Client: The target is a DUF4258 domain-containing protein from an Acidobacteriota bacterium.

Target sequence: MNVLNRIKLKISRGEYNFSDHSIYDKLEIYGLTTEDILNAVSTCESIIKQTNDVRGTRYVILGSTINGMPIEVVCRFYNEKIYFITIYDYE

Starting nanobody: QVQLQESGGGLVQAGGSLRLSCTYSGQFGSNPPMGWFRQAPGKERETVATILGGSGATQYADAVKGRFTISRDNAKDTVYLEMNSLKPEDTAVYYCASLRYEGGRFVADNWGQGTQVTVSS

Folding the sequences together gives this model.
């Protein structure tokens, strides 16, 4: 199973976490909720693997919010769950 | 309305290096995702490299991995393609493009005029 499908499966099973305060701060600034992150993951068709972080491999998901706004969602695997690290918008 | 302007193309011997630049202007959001594309005579235009505006994440075509580097300078609204270890097979017109998210992927939205890169054997 490719990595994107593994991430989508974890999301569908509720095996994820938004524990980093910085992601909540960005959601507030952009006027988004965690549902927009989940929508971006569930609807995306492409992912970029990043291996240049000393804390391990990260993944950048190119997706859209519920209202169709393009966003980047950065995540990693940790303790058998997906941990969302940060997001970026393009508006 | 947006404008993209490539520069830096030229003639180089195999094994040589070139650096392409693309300056973009117009009504973009902050730090748009960008890409470099190329088209050799008689072939379809293909993706060479892309760079995202937020994370700065990059992707490369297999044929150029380890030899080409895409980068950006957001203060100058400029994206670069550093091309090293050039091969005759890299001969093409290179295009800069802005990207738009559509249908679950990025697609080219606006194109530059192109700059010729010719690699002699």
């Amino acid at each position: 199973m490719n990595v994107l499908n593994r991430i989508k499966l974890k999301i569908s099973r509720g095996e994820y976490n938004f524990s980093d305060h910085s992601i909540y701060d960005k959601l507030e600034i952009y006027g988004l909720t965690t549902e927009d992150i989940l929508n971006a993951v569930s609807t995306c068709e492409s992912i970029i693997k990043q291996t240049n972080d000393v804390r391990g491999t990260r993944y950048v998901i190119l997706g859209s919010t519920i209202n169709g706004m393009p966003i980047e969602v950065v995540c990693r695997f940790y303790n058998e769950k997906i941990y969302f690290i940060t997001i970026y918008d393009y508006e | 309305q947006v404008q993209l302007q490539e520069s830096g193309g030229g003639l180089v011997q195999a094994g040589g290096s070139l650096r392409l630049s693309c300056t973009y202007s117009g009504q973009f959001g902050s730090n748009p995702p960008m890409g470099w594309f190329r088209q050799a005579p008689g072939k379809e235009r293909e993706t060479v490299a892309t760079i995202l505006g937020g994370s700065g994440a990059t992707q490369y075509a297999d044929a150029v991995k380890g030899r080409f580097t895409i980068s950006r300078d957001n203060a100058k609204d400029t994206v670069y393609l550093e091309m090293n270890s050039l091969k005759p097979e890299d001969t093409a017109v290179y295009y800069c493009a802005s990207l738009r998210y559509e249908g679950g992927r990025f697609v080219a939205d606006n194109w530059g005029q192109g700059t010729q890169v010719t690699v002699s054997s």

Consultant: The structures and binding effects here are all model predictions, so experiments might show something different.

Client: Numbering straight along each chain, what does L52F+G54R do in the binder's CDR2?

Consultant: L52 rests against target I48, L62 and E72, and the G54 backbone hydrogen-bonds to E72. Computed binding goes down, so the starting design remains the parent. No reliable pose emerges to explain why.

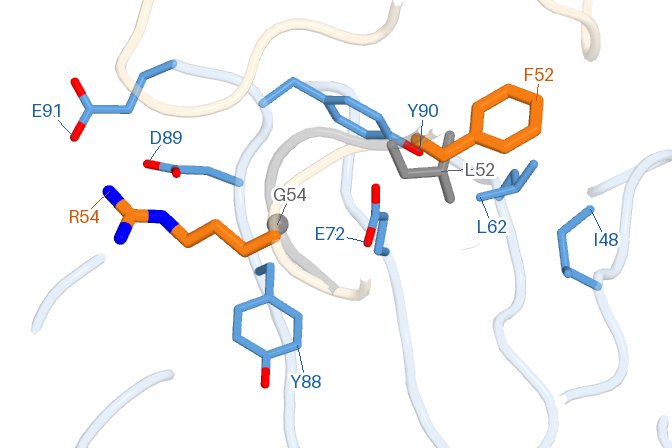
L52F+G54R near target I48, L62, E72 and D89, with old side chains gray, new ones orange and target residues blue. The close-ups each come from a single predicted structure, whose polar contacts are dashed; the discussion ignores those that don't recur across predictions.

Client: And L52F alone, at that same spot?

Consultant: This design scores above the start and becomes the parent. F52 touches target I48 and L62, and binder G53 gains a backbone hydrogen bond to target E72, while binder Y101 stops packing against L62. The larger ring may cover this hydrophobic patch better. The comparison also pins the previous loss on G54R.

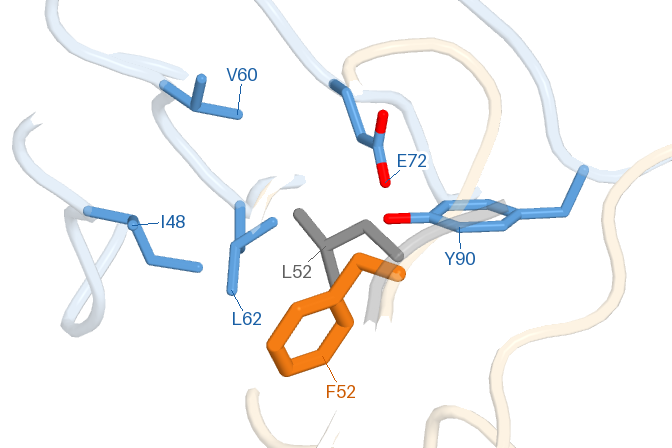
L52F beside target I48, V60, L62 and E72.

Client: What about S30D in CDR1?

Consultant: S30 hydrogen-bonds to the backbone of target E91 through both its own backbone and its hydroxyl. The swap underperforms in silico. D30 only grazes target Y90 and E91, probably because an acidic side chain is unwelcome beside a glutamate.

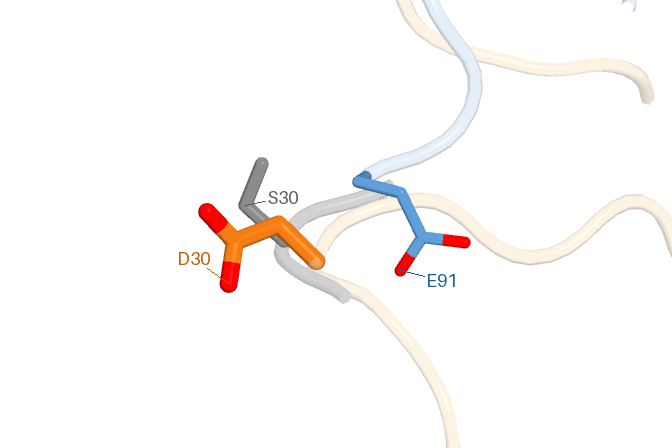
S30D next to target E91.

Client: How does Y101L in CDR3 fare?

Consultant: Y101 lies over target G63, S64 and P70. Computed binding drops sharply. L101 touches target L62, G63 and S64. Binder F52 and G104 gain contacts, but binder F106 leaves target Y90 and binder S55 loses a hydrogen bond to target Q50. The smaller residue may shift the loop in a way that suits F106 poorly.

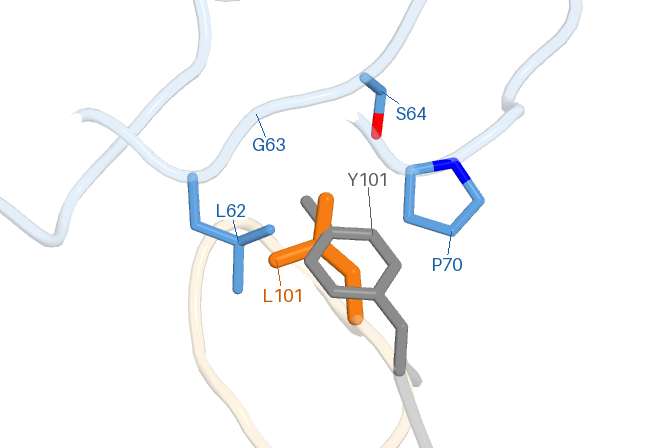
Y101L with target L62, G63, S64 and P70.

Client: What happens with G54A+G56R+F106N?

Consultant: The G54 backbone bonds to target E72, G56 brushes target Q50, and F106 leans on target Y90. The design scores far below the parent and has no dependable pose. Losing two flexible glycines or a hydrophobic ring could be responsible, but the swaps cannot be separated.

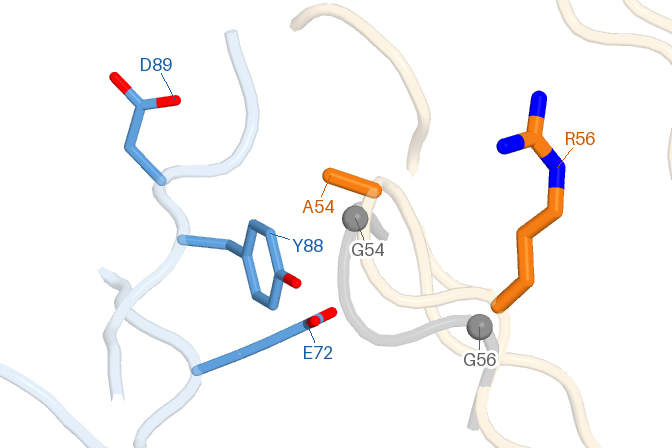
G54A+G56R near target E72, Y88 and D89.

Client: And Y101L+F106L?

Consultant: Y101 covers target G63, S64 and P70, while F106 meets target Y90. Computed binding goes up greatly, making this the parent. L101 contacts target L62, G63 and P70, and L106 sits against target S46 and L62, with a backbone hydrogen bond to S46. Binder S30 and P33 gain contacts with target Y90 and L62 respectively, though CDR2 loses some. Since Y101L alone hurts, F106L makes the difference in this background, perhaps by letting both leucines settle around target L62.

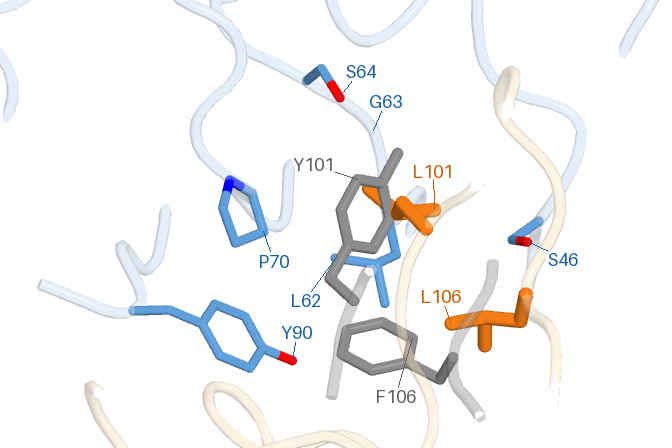
Y101L+F106L among target S46, L62, P70 and Y90.

Client: What does F52I+G54D+S55P do?

Consultant: F52 now spans target I48, V60, L62 and E72. The G54 backbone bonds to target E72 and Y90, and S55 bonds to E72 through backbone and hydroxyl while touching target Y88. The design underperforms badly in silico, with no trustworthy pose. Proline lacks both of serine's hydrogen-bond donors, and aspartate brings negative charge near E72, so either could disrupt the loop's hold.

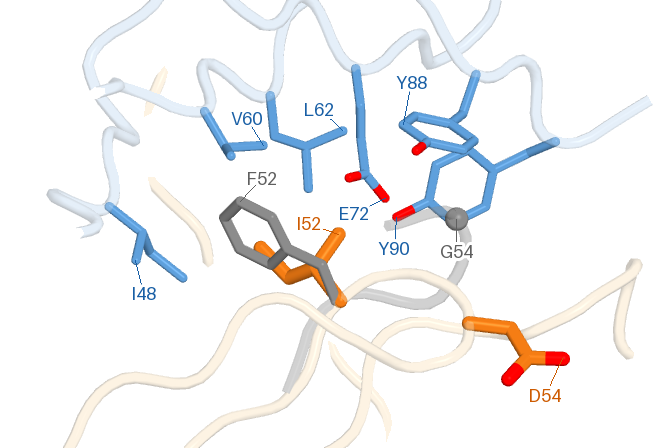
F52I+G54D laid onto the parent's pose, near target I48, L62, E72 and Y90.

Client: How about N31F+L106F?

Consultant: N31 only skims target Y90, while L106 engages target S46 and L62. Computed binding falls steeply, and the binder cannot be placed with confidence. This restores the unfavorable pairing of L101 with F106, a plausible cause, although N31F may contribute.

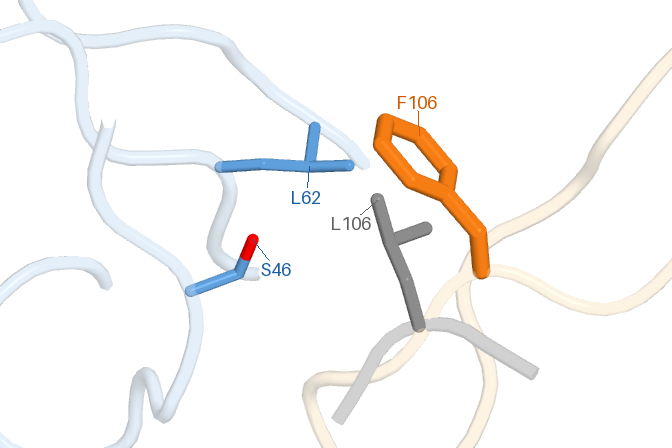
L106F beside target S46 and L62.

Client: What comes of S30M+F52E+G104D?

Consultant: S30 touches target Y90 and bonds to its backbone, F52 covers the patch around target I48 and L62, and G104 makes a backbone-to-backbone bond with target E45. This scores far below the parent, without a reliable pose. A glutamate between hydrophobic residues and target E72 looks costly, as does an aspartate near E45, but neither is isolated.

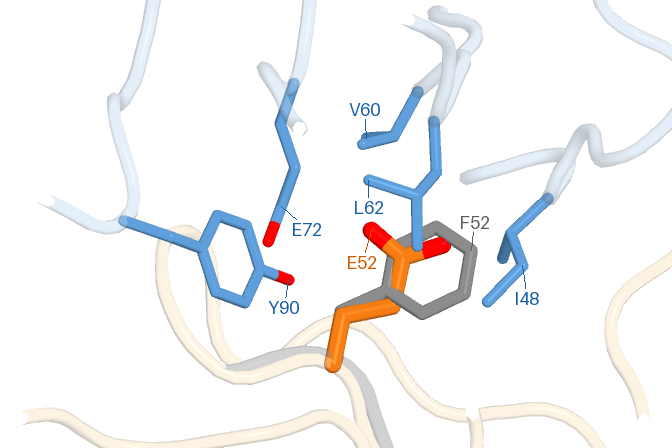
F52E laid onto the parent's pose, among target I48, V60, L62 and E72.

Client: What about reverting with F52L?

Consultant: The ring contacts target I48, V60, L62 and E72. With leucine, computed binding goes down. L52 keeps only I48 and E72, and binder P33, G54 and L101 each lose a contact. The ring seems to help seat the neighboring loops in this parent.

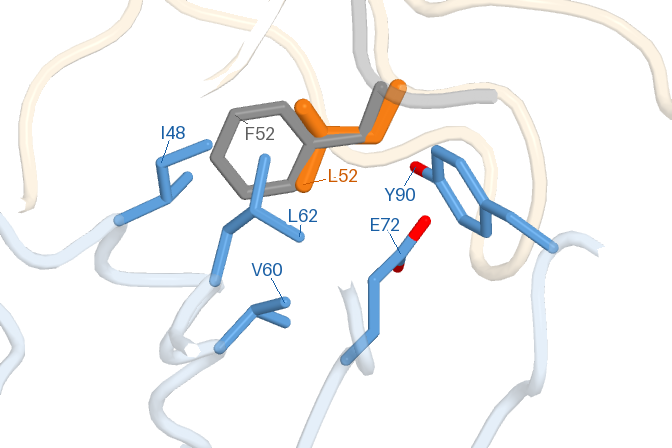
F52L with target I48, V60, L62 and E72.

Client: And G54N+L101V?

Consultant: G54 bonds through its backbone to target E72 and Y90, and L101 rests on target L62, G63 and P70. The pair underperforms heavily in silico. Yet V101 keeps the same partners, and N54 keeps the E72 bond, trading Y90 for contact with target Y88 and a bond to the backbone of target D89. These contacts do not explain so large a loss.

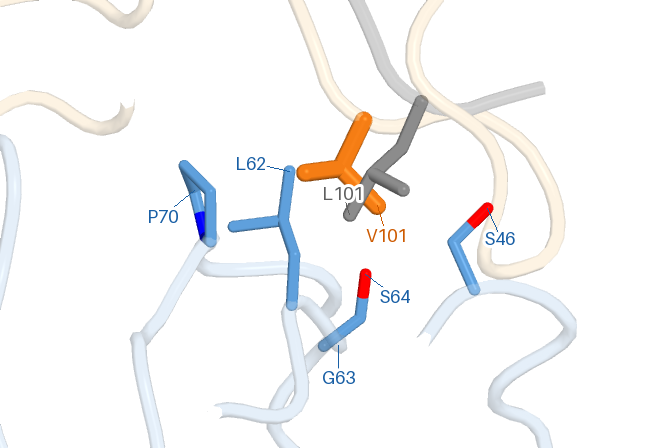
L101V near target L62, G63 and P70.

Client: How does S30W+P32V compare?

Consultant: S30 touches and hydrogen-bonds to target Y90, which P32 hardly reaches. The design scores below the parent. W30 still lies against Y90 and V32 stays marginal, but the serine's hydrogen bond is gone, as is the one from binder G54 to Y90. Added bulk apparently does not repay those losses.

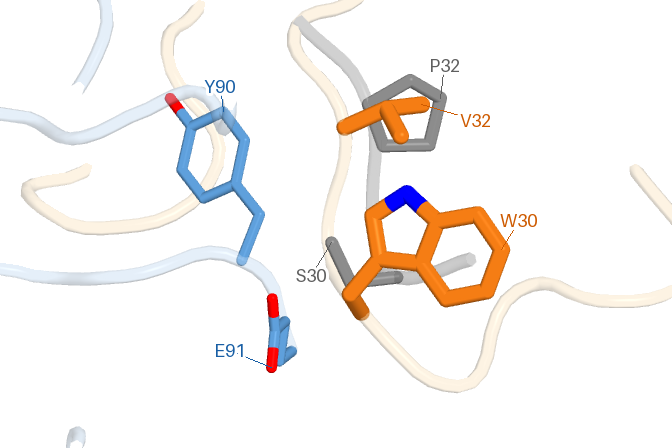
S30W+P32V beside target Y90 and E91.

Client: What about P32A+F52L+L101Y?

Consultant: P32 grazes target Y90, F52 covers target I48, V60, L62 and E72, and L101 meets target L62, G63 and P70. Computed binding goes far down. A32 has no lasting contact and L52 loses V60, while Y101 keeps its partners and adds a bond to the L62 backbone. Binder S30 and P33 lose contacts as N31 and S55 gain some. F52L alone hurts this parent, so it probably accounts for part of the drop.

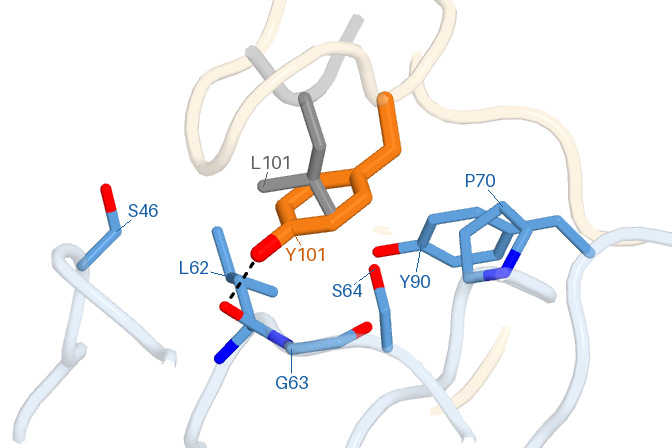
L101Y among target L62, G63, S64 and P70.

Client: What does F52Y+G53L give?

Consultant: F52 sits on that same patch, and the G53 backbone bonds to target Y90. The result scores far below the parent. Y52 retains the ring's partners, but L53 merely brushes target E72. The bonds from binder positions 53 and 54 to Y90 vanish, as does the one from binder L106 to target S46. Leucine may distort the turn, though the new hydroxyl could also cost something.

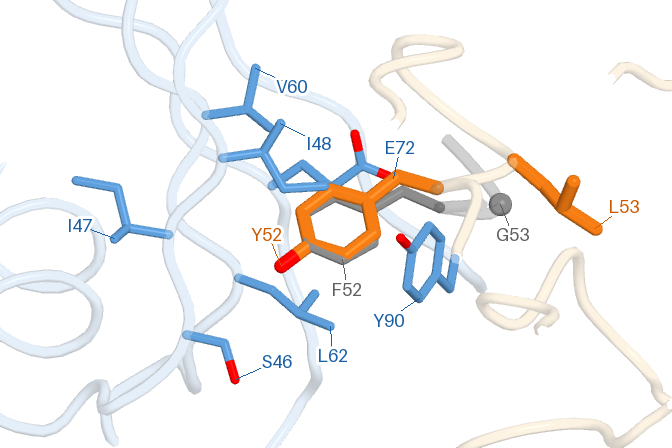
F52Y+G53L near target I48, L62, E72 and Y90.

Client: And G54N+T58F?

Consultant: G54 has its backbone bonds to target E72 and Y90, while T58 scarcely meets target I48. This design underperforms in silico. N54 touches target Y88 and bonds to the backbone of target D89, and F58 only skims target I48 and N52. Binder S30, G53 and position 54 all lose bonds to Y90, which may outweigh the new bonds from binder N31 to Y90 and G53 to E72.

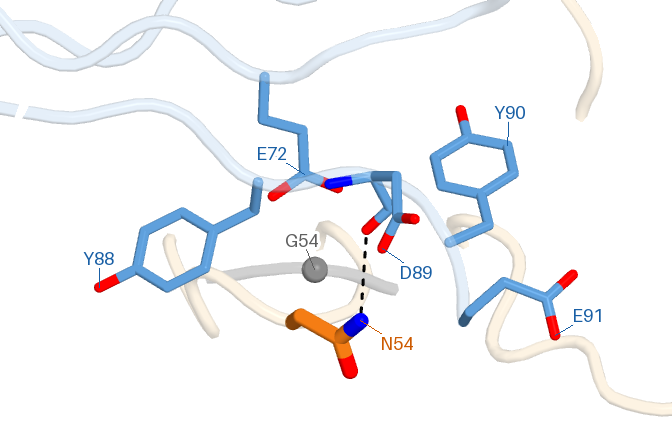
G54N with target E72, Y88, D89 and Y90.

Client: How does G29F+G54R+S55T do?

Consultant: G29 hardly reaches target Y90, G54 bonds to target E72 and Y90, and S55 bonds to E72 and touches target Y88. It outperforms the parent in silico and takes its place.

F29 now lies against target M69, P70, Y90 and E91. R54 keeps the backbone bond to E72, runs along target Y88, D89 and Y90, and forms both a salt bridge with D89 and a bond to its backbone. T55 preserves serine's hydrogen bonds and adds packing against target V60 and E72. Binder G53 regains its E72 bond, while S30 lets go of Y90 and L106 loses its bond to target S46.

The wider coverage and charge pairing probably help, but no single swap can take the credit. G54R hurts in an earlier background, so its effect may depend on its neighbors.

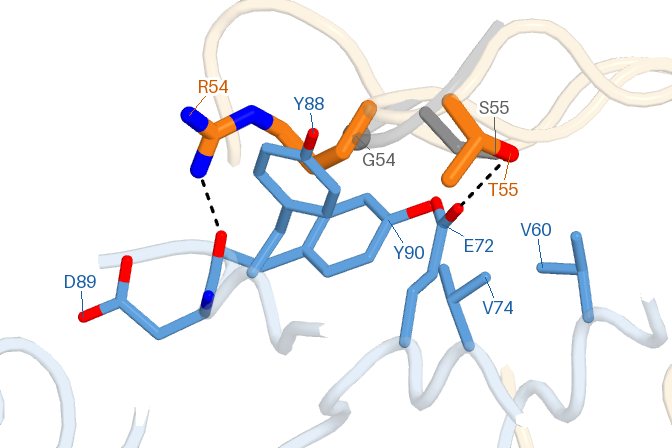
G54R+S55T among target V60, E72, Y88 and D89.

Client: What happens with F29Y+P33I+R54K?

Consultant: F29 contacts target M69, P70, Y90 and E91, P33 sits against target L62 and Y90, and R54 reaches from target E72 to D89. Computed binding plunges, and no credible pose remains. Isoleucine may reshape CDR1, or lysine may miss arginine's spread of hydrogen bonds, but the cause is unresolved.

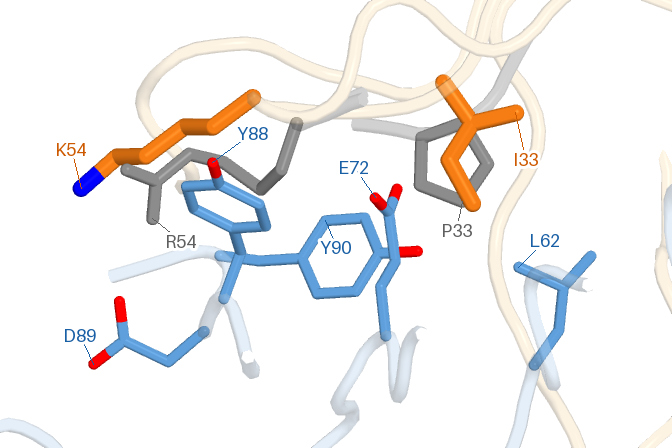
R54K+P33I near target L62, E72, D89 and Y90.

Client: And F52L on this parent?

Consultant: F52 still spans target I48, V60, L62 and E72. The design scores about level with the parent, which is kept. L52 gives up only V60. Perhaps the broader interface now holds the loops in place, making the ring less important.

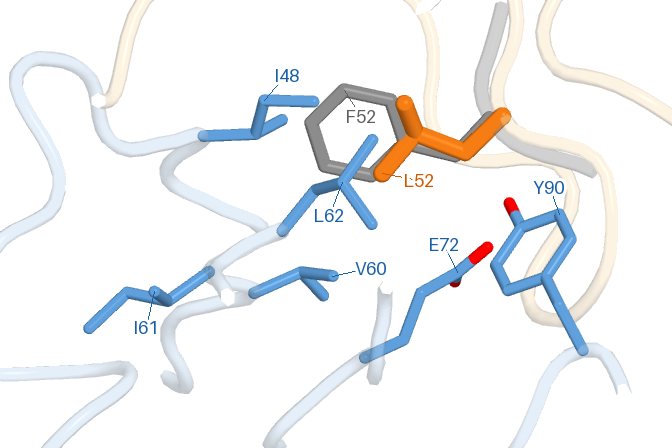
F52L beside target I48, V60, L62 and E72.

Client: Which design is best overall?

Consultant: The one carrying G29F+L52F+G54R+S55T+Y101L+F106L. It scores far above the start, and its interface is predicted with confidence.

Its sequence: QVQLQESGGGLVQAGGSLRLSCTYSGQFFSNPPMGWFRQAPGKERETVATIFGRTGATQYADAVKGRFTISRDNAKDTVYLEMNSLKPEDTAVYYCASLRLEGGRLVADNWGQGTQVTVSS

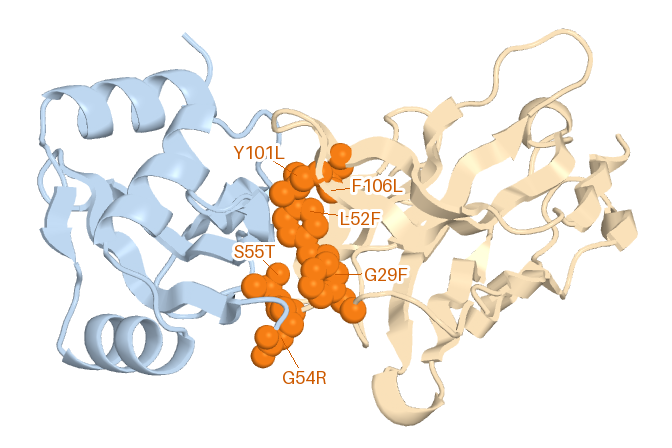
The whole final complex, with the target pale blue, the binder pale orange and side chains that differ from the start as orange spheres.

Client: So what does this target want from a binder?

Consultant: The predictions favor hydrophobic cover over target I48, V60 and L62. At binder position 52, phenylalanine matches or beats leucine, with binder A57 and Q59 also touching I48. In CDR3 they favor leucines at 101 and 106 together around target L62, while binder G104 and R105 meet target E45.

Target E72 takes hydrogen bonds from the backbone of binder positions 53 to 55, where the favored loop has glycine at 53 and a small hydroxyl side chain at 55. In the best combination, binder R54 pairs with target D89, and binder F29 and P33 both lie against target Y90.

The predictions disfavor aspartate at binder position 30 and L101 paired with F106. Designs with other acidic swaps near the target's glutamates, bulk at 53 or proline at 55 also fare poorly, though those swaps appear only in groups. Judge each swap with its neighbors, because one that lowers computed binding in one parent can belong to the best design in another.